# Mutations in a minibinder against an S24 family peptidase

The target, an S24 family peptidase from Chitinophagaceae (possibly a single domain of it): MRTNEPHRLSKIARSSPRKLVDRGDSGLCWDSGDSVDLHNFLTQNSIHVQLVRIVTNAMRPSGLHPGGIAVVDRGKPTKEGQVVHVRYNGHEVIRRLIKRAGQWLLVADDPRIEELLITDEDIVEKLGVVTAGIILLHNT

The starting 86-residue minibinder: MEEEEEKIEFAVYFLINGKYIEVEFEIDSNNKIKILSMKDKDYTIKKIVKKIKIKDLTIYEVIFLDKDGEEITQNFPFSSKKRRKQ

Backbone model:
């Protein structure tokens, strides 16, 4: 657990449902646990960029494939329609942020995956905005 | 016979205006990048620049043109560690 989180509340589950930060064998040698502060500093695009391994099919229609890497900008302001990396009631997820009928939702692009409603009783921490997804292609 | 030059094919899905634009790239053993395909009707790629290399990360800058001719810049890191032969 990243112990620097300031709002770890007792009602939040401690589990990490997606294992979004992962040191798997992707064939790409990204250090998934590193902050890329130097990268952000040099590119002028954001303060922090984090690489997060994608482990579910939730956002596959948007090119965020299981086994791929999400590029997460931790400093980018959140807006409707963006794909966001958040901790929702103790669980890290990557979902599209949608406002519907005055309510915010974390929606999967895969219609088989249940959407998550954001209510006043939910504990939601923004971890960043997903700006790109990277996946190795099989050589043919 | 054996691959004389290793090439890595990958796709990057860039977030532009709330949608992801898929671009397929190829990187050779000299970190030279090449566009293999792009499936979008509203955007074209003007230029790709290898910006800098920091340890094992190479930063690529992709400059898109939208339908109005305005430039949109996107960056992605790529690690070349796997290319080491041992």
């Amino acid at each position: 657990m990243r112990t620097n989180e300031p709002h770890r509340l007792s009602k939040i589950a401690r589990s990490s449902p997606r294992k979004l930060v992962d040191r798997g064998d992707s064939g790409l040698c990204w250090d998934s646990g590193d902050s890329v502060d130097l990268h952000n500093f040099l590119t002028q695009n954001s303060i922090h960029v984090q690489l997060v391994r994608i482990v579910t099919n939730a956002m596959r229609p948007s090119g965020l494939h299981p086994g791929g890497i999400a590029v997460v900008d931790r400093g980018k302001p959140t807006k409707e329609g963006q794909v966001v990396h958040v901790r929702y009631n103790g669980h890290e997820v990557i979902r599209r942020l949608i406002k519907r009928a005055g309510q915010w939702l974390l929606v999967a692009d895969d219609p088989r995956i249940e959407e998550l409603l954001i209510t006043d009783e939910d504990i939601v921490e923004k971890l960043g905005v997903v700006t790109a997804g990277i996946i190795l292609l099989h050589n043919t | 016979m054996e691959e004389e030059e290793e090439k890595i094919e990958f796709a990057v899905y860039f977030l532009i205006n709330g949608k992801y634009i898929e671009v397929e790239f190829e990187i050779d053993s000299n970190n030279k990048i090449k566009i293999l395909s792009m499936k979008d009707k509203d955007y074209t790629i003007k230029k790709i620049v290898k910006k800098i290399k920091i340890k094992d990360l190479t930063i690529y800058e992709v400059i898109f043109l939208d339908k109005d001719g305005e430039e949109i810049t996107q960056n992605f890191p790529f690690s070349s560690k796997k290319r080491r032969k041992q």

The site centred on the target strand from Val130 to Leu136. The binder's first strand lay alongside it, with binder residues Glu9, Ala11, Tyr13 and Leu15 making backbone hydrogen bonds to target Leu137, Ile135, Gly133 and Thr131, respectively.

All structures and binding effects here were computed, not measured, and may be mistaken. Each mutant was compared with its parent, the best design up to that point.

## I52E

Think of I52E as a predicted downgrade to binding. Binder Ile52, in the fourth strand, had no stable contact with the target, and the mutant could not be placed reliably. A charge here may have disturbed the binder's own packing, but the contacts offered no explanation.

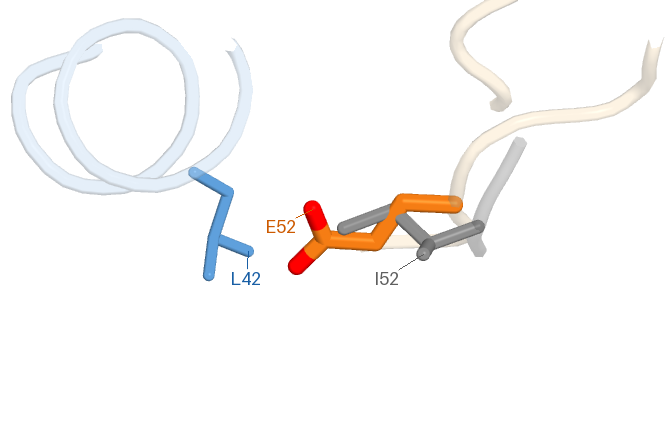
I52E overlaid on the parent's pose near target Leu42, with the old side chain gray, the new one orange and target residues blue. In every panel, a dashed line is a polar contact in that particular model; some don't hold up in repeat predictions, and the text doesn't count them.

## E9D and K81L

Versus the parent, this double mutant was predicted to bind worse. Binder Glu9 had paired with target Leu137 and rested against it, while loop residue Lys81 had no lasting partner. The mutant's position was uncertain, and this comparison could not separate the two mutations.

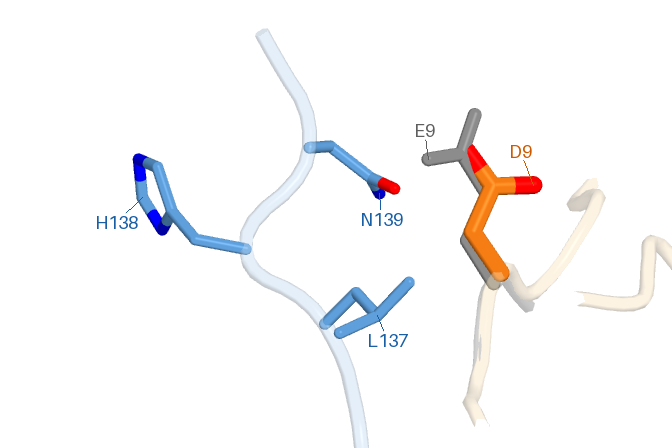
E9D overlaid on the parent's pose, beside target Leu137, His138 and Asn139.

## A11I

Taken on its own, A11I appeared to disfavor binding in the model. Binder Ala11 had hydrogen-bonded to target Ile135 and touched Leu137. Isoleucine usually suits strands, yet no dependable binding mode emerged, suggesting too little room for a branched side chain.

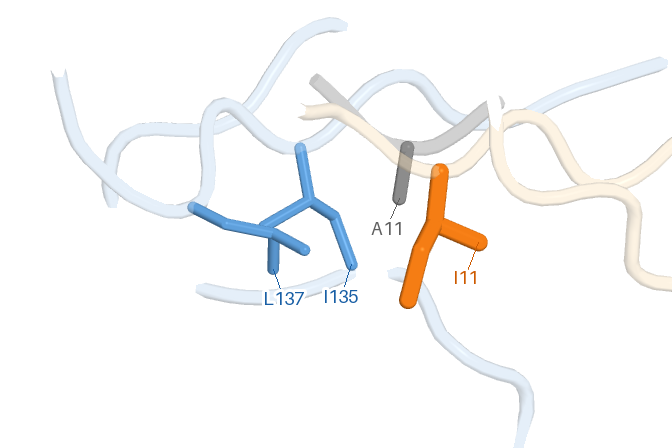
A11I with target Ile135 and Leu137.

## Y13M and S79G

Y13M with S79G left the binder's predicted hold on the target looser. Binder Tyr13 had lain against target Gly63, His65 and Gly133, hydrogen-bonding to the last two, and loop residue Ser79 had touched target Cys29. Methionine lacks the ring and hydroxyl, and glycine adds flexibility, so either could have caused the mutant's uncertain placement.

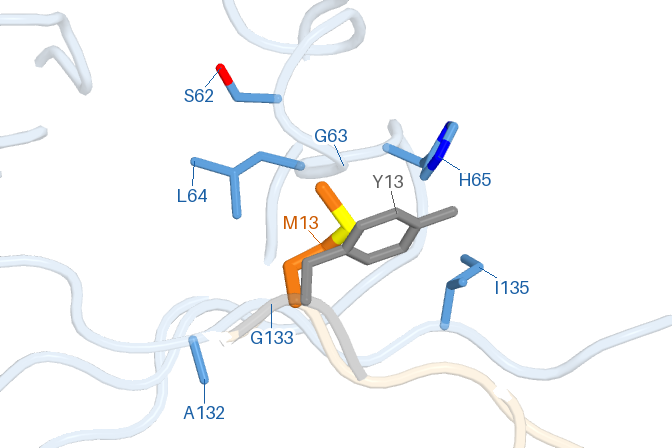
Y13M overlaid on the parent's pose, near target Gly63, His65 and Gly133.

## V12D and F76N

For the V12D and F76N mutant, predicted affinity declined. Binder Val12 and Phe76, from the first and sixth strands, had both covered target Ile134. Polar replacements probably suited this hydrophobic spot poorly, although the model settled on no arrangement and neither mutation was tested alone.

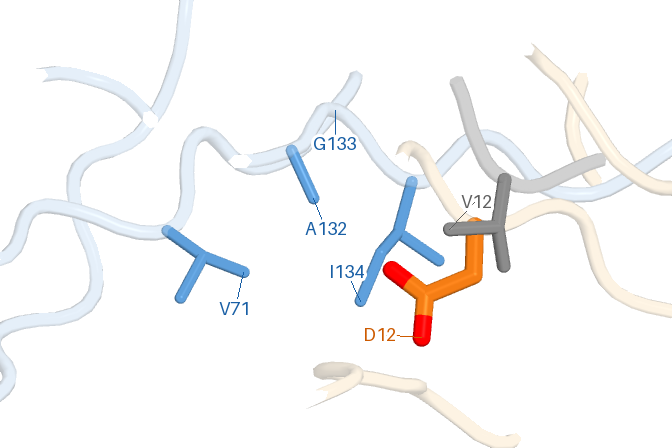
V12D overlaid on the parent's pose, near target Val71 and Ile134.

## K82R

K82R amounted to a downgrade in predicted binding. Binder Lys82 sat in a loop without a persistent target contact, and arginine preserved its charge. The contacts did not explain why so conservative a mutation left the complex ill defined.

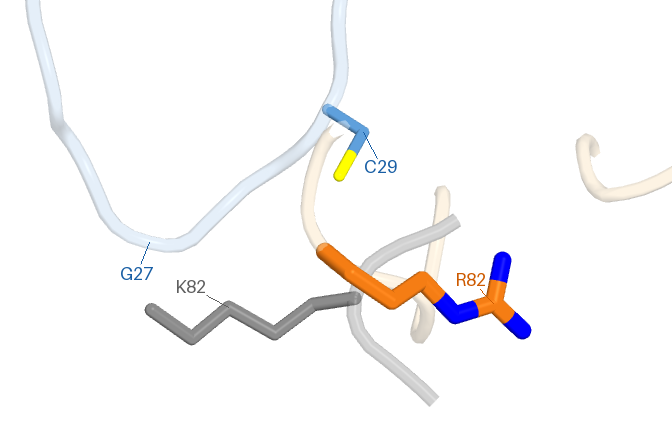
K82R overlaid on the parent's pose, near target Gly27 and Cys29.

## E9M and F78L

Compared with the parent, E9M with F78L was expected to bind worse. Binder Glu9 had met target Leu137, and Phe78 had leaned on target Trp30. The mutant had no trustworthy placement. Losing an aromatic partner for Trp30 was a plausible cause, but methionine could also have been responsible.

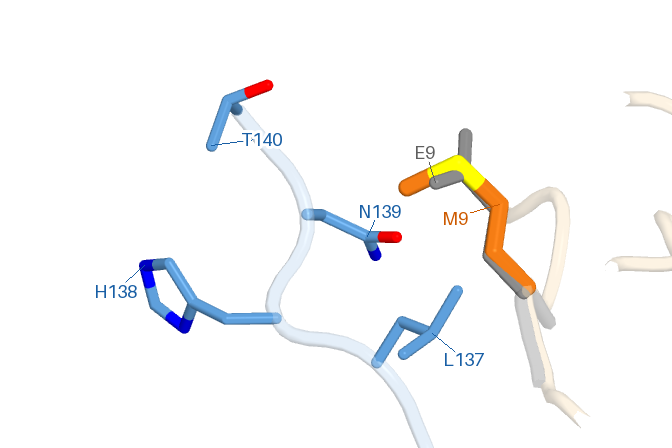
E9M overlaid on the parent's pose, beside target Leu137 through Thr140.

## E9D

By itself, E9D appeared to disfavor modelled binding. Aspartate kept the charge of binder Glu9 but held it closer to the backbone that had paired with target Leu137. That may have been unfavorable, though the complex was too uncertain to show how.

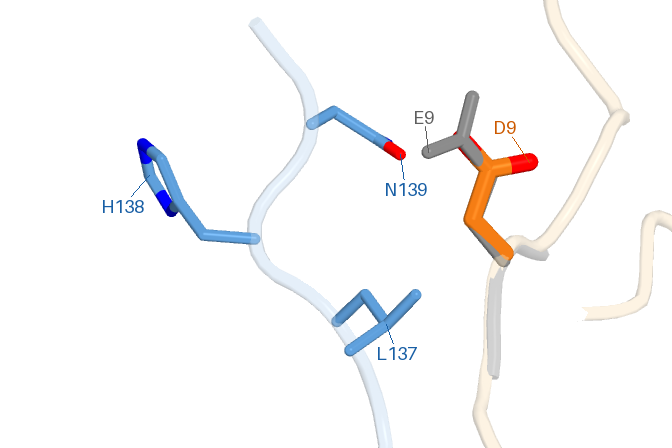
E9D overlaid on the parent's pose, with target Leu137, His138 and Asn139.

## K81L

K81L loosened the binder's computed grip on the target. It made a charged loop residue hydrophobic, but binder Lys81 had no steady contact to lose, and the mutant's position was unresolved. Each half of the earlier E9D and K81L pair was thus unfavorable alone.

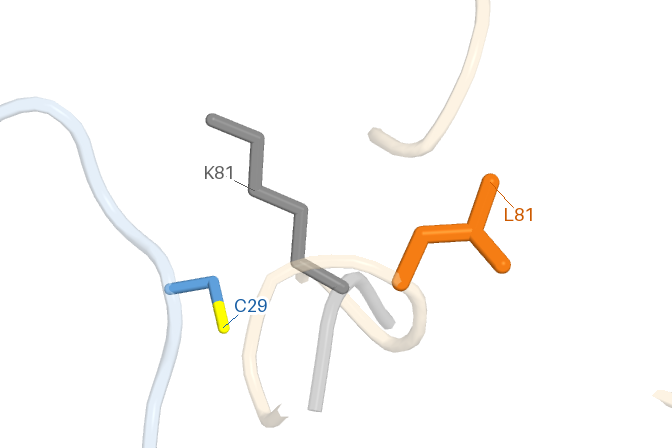
K81L overlaid on the parent's pose, near target Cys29.

## F10Q and I52V

For the F10Q and I52V mutant, modelled affinity fell. Binder Phe10 had rested on target Leu136, whereas Ile52 had no regular partner. The mutant found no convincing fit. Polar glutamine seemed a poor match for leucine, but the smaller valine might also have mattered.

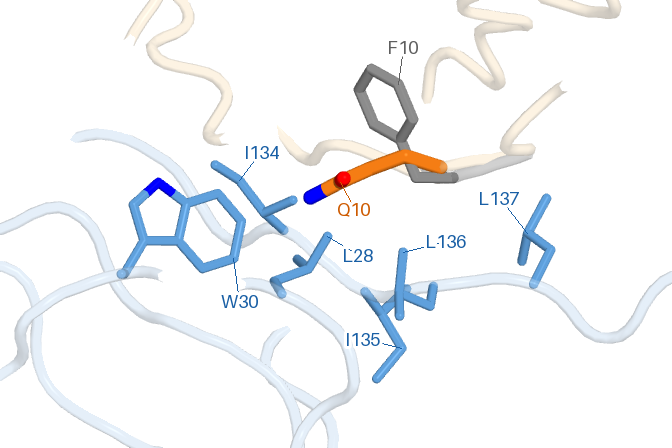
F10Q overlaid on the parent's pose, near target Leu28, Trp30 and Leu136.

## M38L and K82R

Think of M38L with K82R as a step down in predicted binding. Neither binder Met38, in the third strand, nor Lys82 had consistently touched the target, and the mutant's placement was doubtful. Since K82R had already fared worse alone, this showed only that M38L did not rescue it.

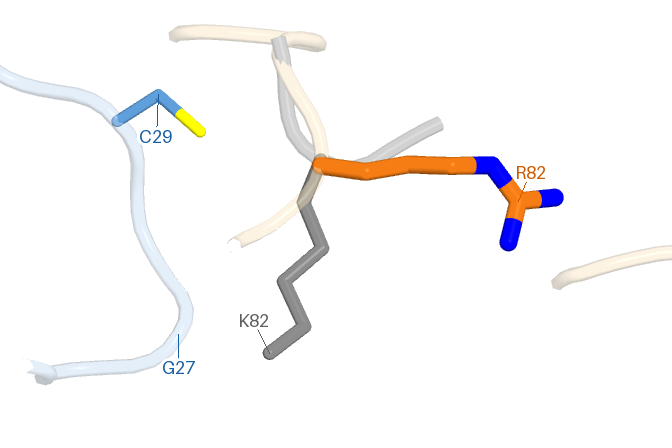
K82R from the double mutant overlaid on the parent's pose, near target Gly27 and Cys29.

## F10L

Versus the parent, F10L was computed to bind worse. Leucine kept binder position 10 hydrophobic, yet no reliable complex formed in the model. The contact with target Leu136 therefore seemed to depend on phenylalanine's size or flat ring as well as its hydrophobicity.

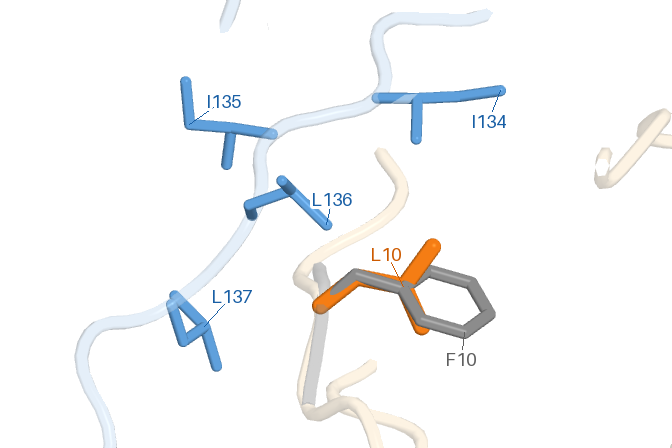
F10L overlaid on the parent's pose, beside target Ile134 through Leu137.

## E9Q and G18N

Taken together, E9Q and G18N appeared to favor binding in the prediction. Binder Gln9 kept glutamate's backbone bond and contact with target Leu137, without the charge. In a binder loop, Gly18 had only grazed target Gly81 and Arg96, whereas Asn18 settled against Gly81. Binder Ala11 lost its contact with Leu137. Either mutation could have supplied the gain, and both passed into the new parent.

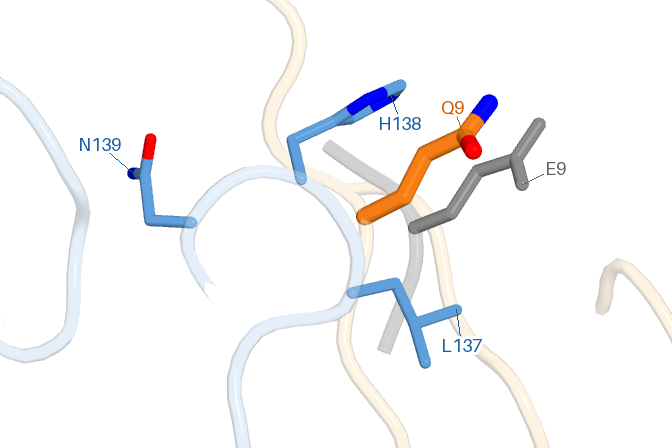
E9Q beside target Leu137, His138 and Asn139.

## L57F

L57F left the binder's predicted hold tighter. Binder Leu57, in the fifth strand, had reached only target Trp30. Phenylalanine kept that contact and extended to target Leu38 and Leu51, so the larger ring probably covered this hydrophobic patch more fully. The mutant became the parent.

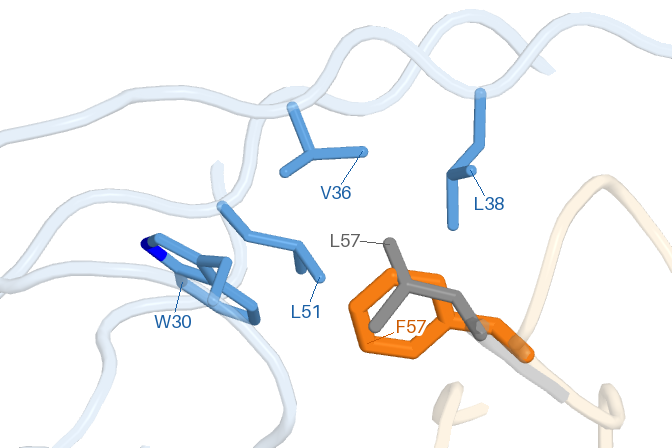
L57F with target Trp30, Val36, Leu38 and Leu51.

## Q9P

For the Q9P mutant, predicted affinity held about steady. Binder Pro9 retained the contact and backbone bond with target Leu137, presumably through its carbonyl, since proline has no amide hydrogen. Elsewhere, binder Ile52 gained a contact with target Phe41. Glutamine's side chain thus seemed dispensable, but the parent kept Gln9.

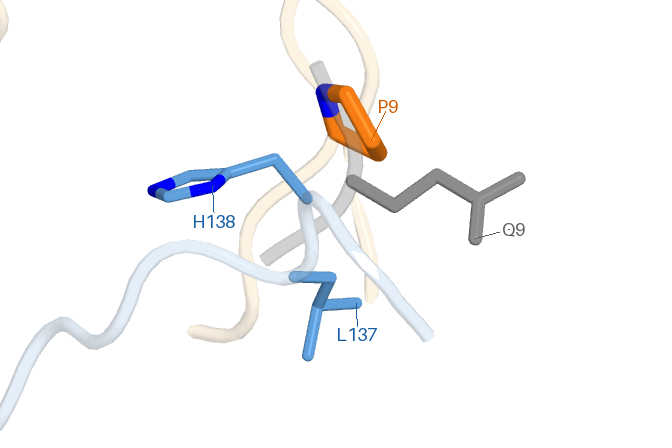
Q9P beside target Leu137 and His138.

## Y20P

Think of Y20P as a large upgrade to predicted binding. Binder Tyr20, in the second strand, had touched target Ser62 and Val83. Proline kept only Ser62, which binder Leu15 now also reached. Removing the bulky ring may have let the first strand sit closer, or proline may have stiffened the neighboring turn. The mutation was carried forward.

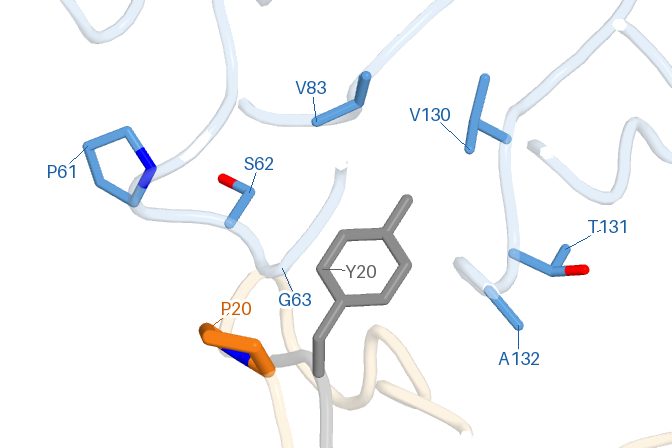
Y20P with target Ser62, Val83 and Val130 among the surrounding residues.

## I8L and K82F

Against the parent, I8L with K82F was predicted to bind about equally well. Binder Ile8 had brushed target Leu136, and Leu8 made no lasting contact. Unlike Lys82, Phe82 nestled against target Leu51, Ile69 and Ile134, while binder Lys51 gained target Ile47. The added contacts brought no clear net benefit, and neither mutation was kept.

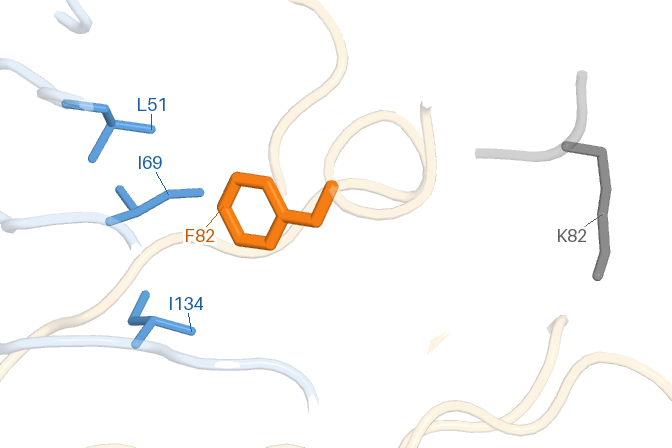
K82F near target Leu51, Ile69 and Ile134, with the parent overlaid on the mutant's pose.

## The resulting design

The best design carried E9Q, G18N, L57F and Y20P: MEEEEEKIQFAVYFLINNKPIEVEFEIDSNNKIKILSMKDKDYTIKKIVKKIKIKDFTIYEVIFLDKDGEEITQNFPFSSKKRRKQ

It was predicted to bind far better than the start, with a confidently modelled interface.

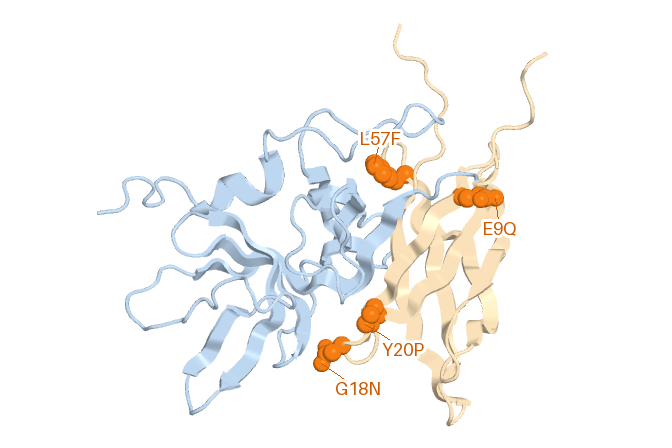
The whole final complex, with the target pale blue, the binder pale orange and side chains that differ from the start as orange spheres.

## What this target wants from a binder

The predictions favored a binder strand paired with target Thr131 through Leu137, using backbone bonds from binder positions 9, 11, 13 and 15. Position 9 accommodated glutamine or proline, position 11 preferred alanine to isoleucine, and position 10 preferred phenylalanine against target Leu136. Binder Tyr13 stayed against target Gly63 and His65.

Hydrophobic side chains carried much of the rest. Binder Val12, Phe76 and Phe78 covered target Ile134, while Phe57, joined by Pro77, met target Leu38 and Leu51. Proline was strongly preferred to tyrosine at binder position 20, beside target Ser62. At the edges, binder Asn18 hydrogen-bonded to target Arg96, and binder Arg83 formed a salt bridge with target Asp25.

The predictions argued against Asp9, Ile11, Leu10 and, on evidence from double mutants only, polar residues facing target Ile134 or Leu136. They also disfavored Glu52, Leu81 and Arg82 in the starting binder, so lacking a target contact did not make a position safe to change.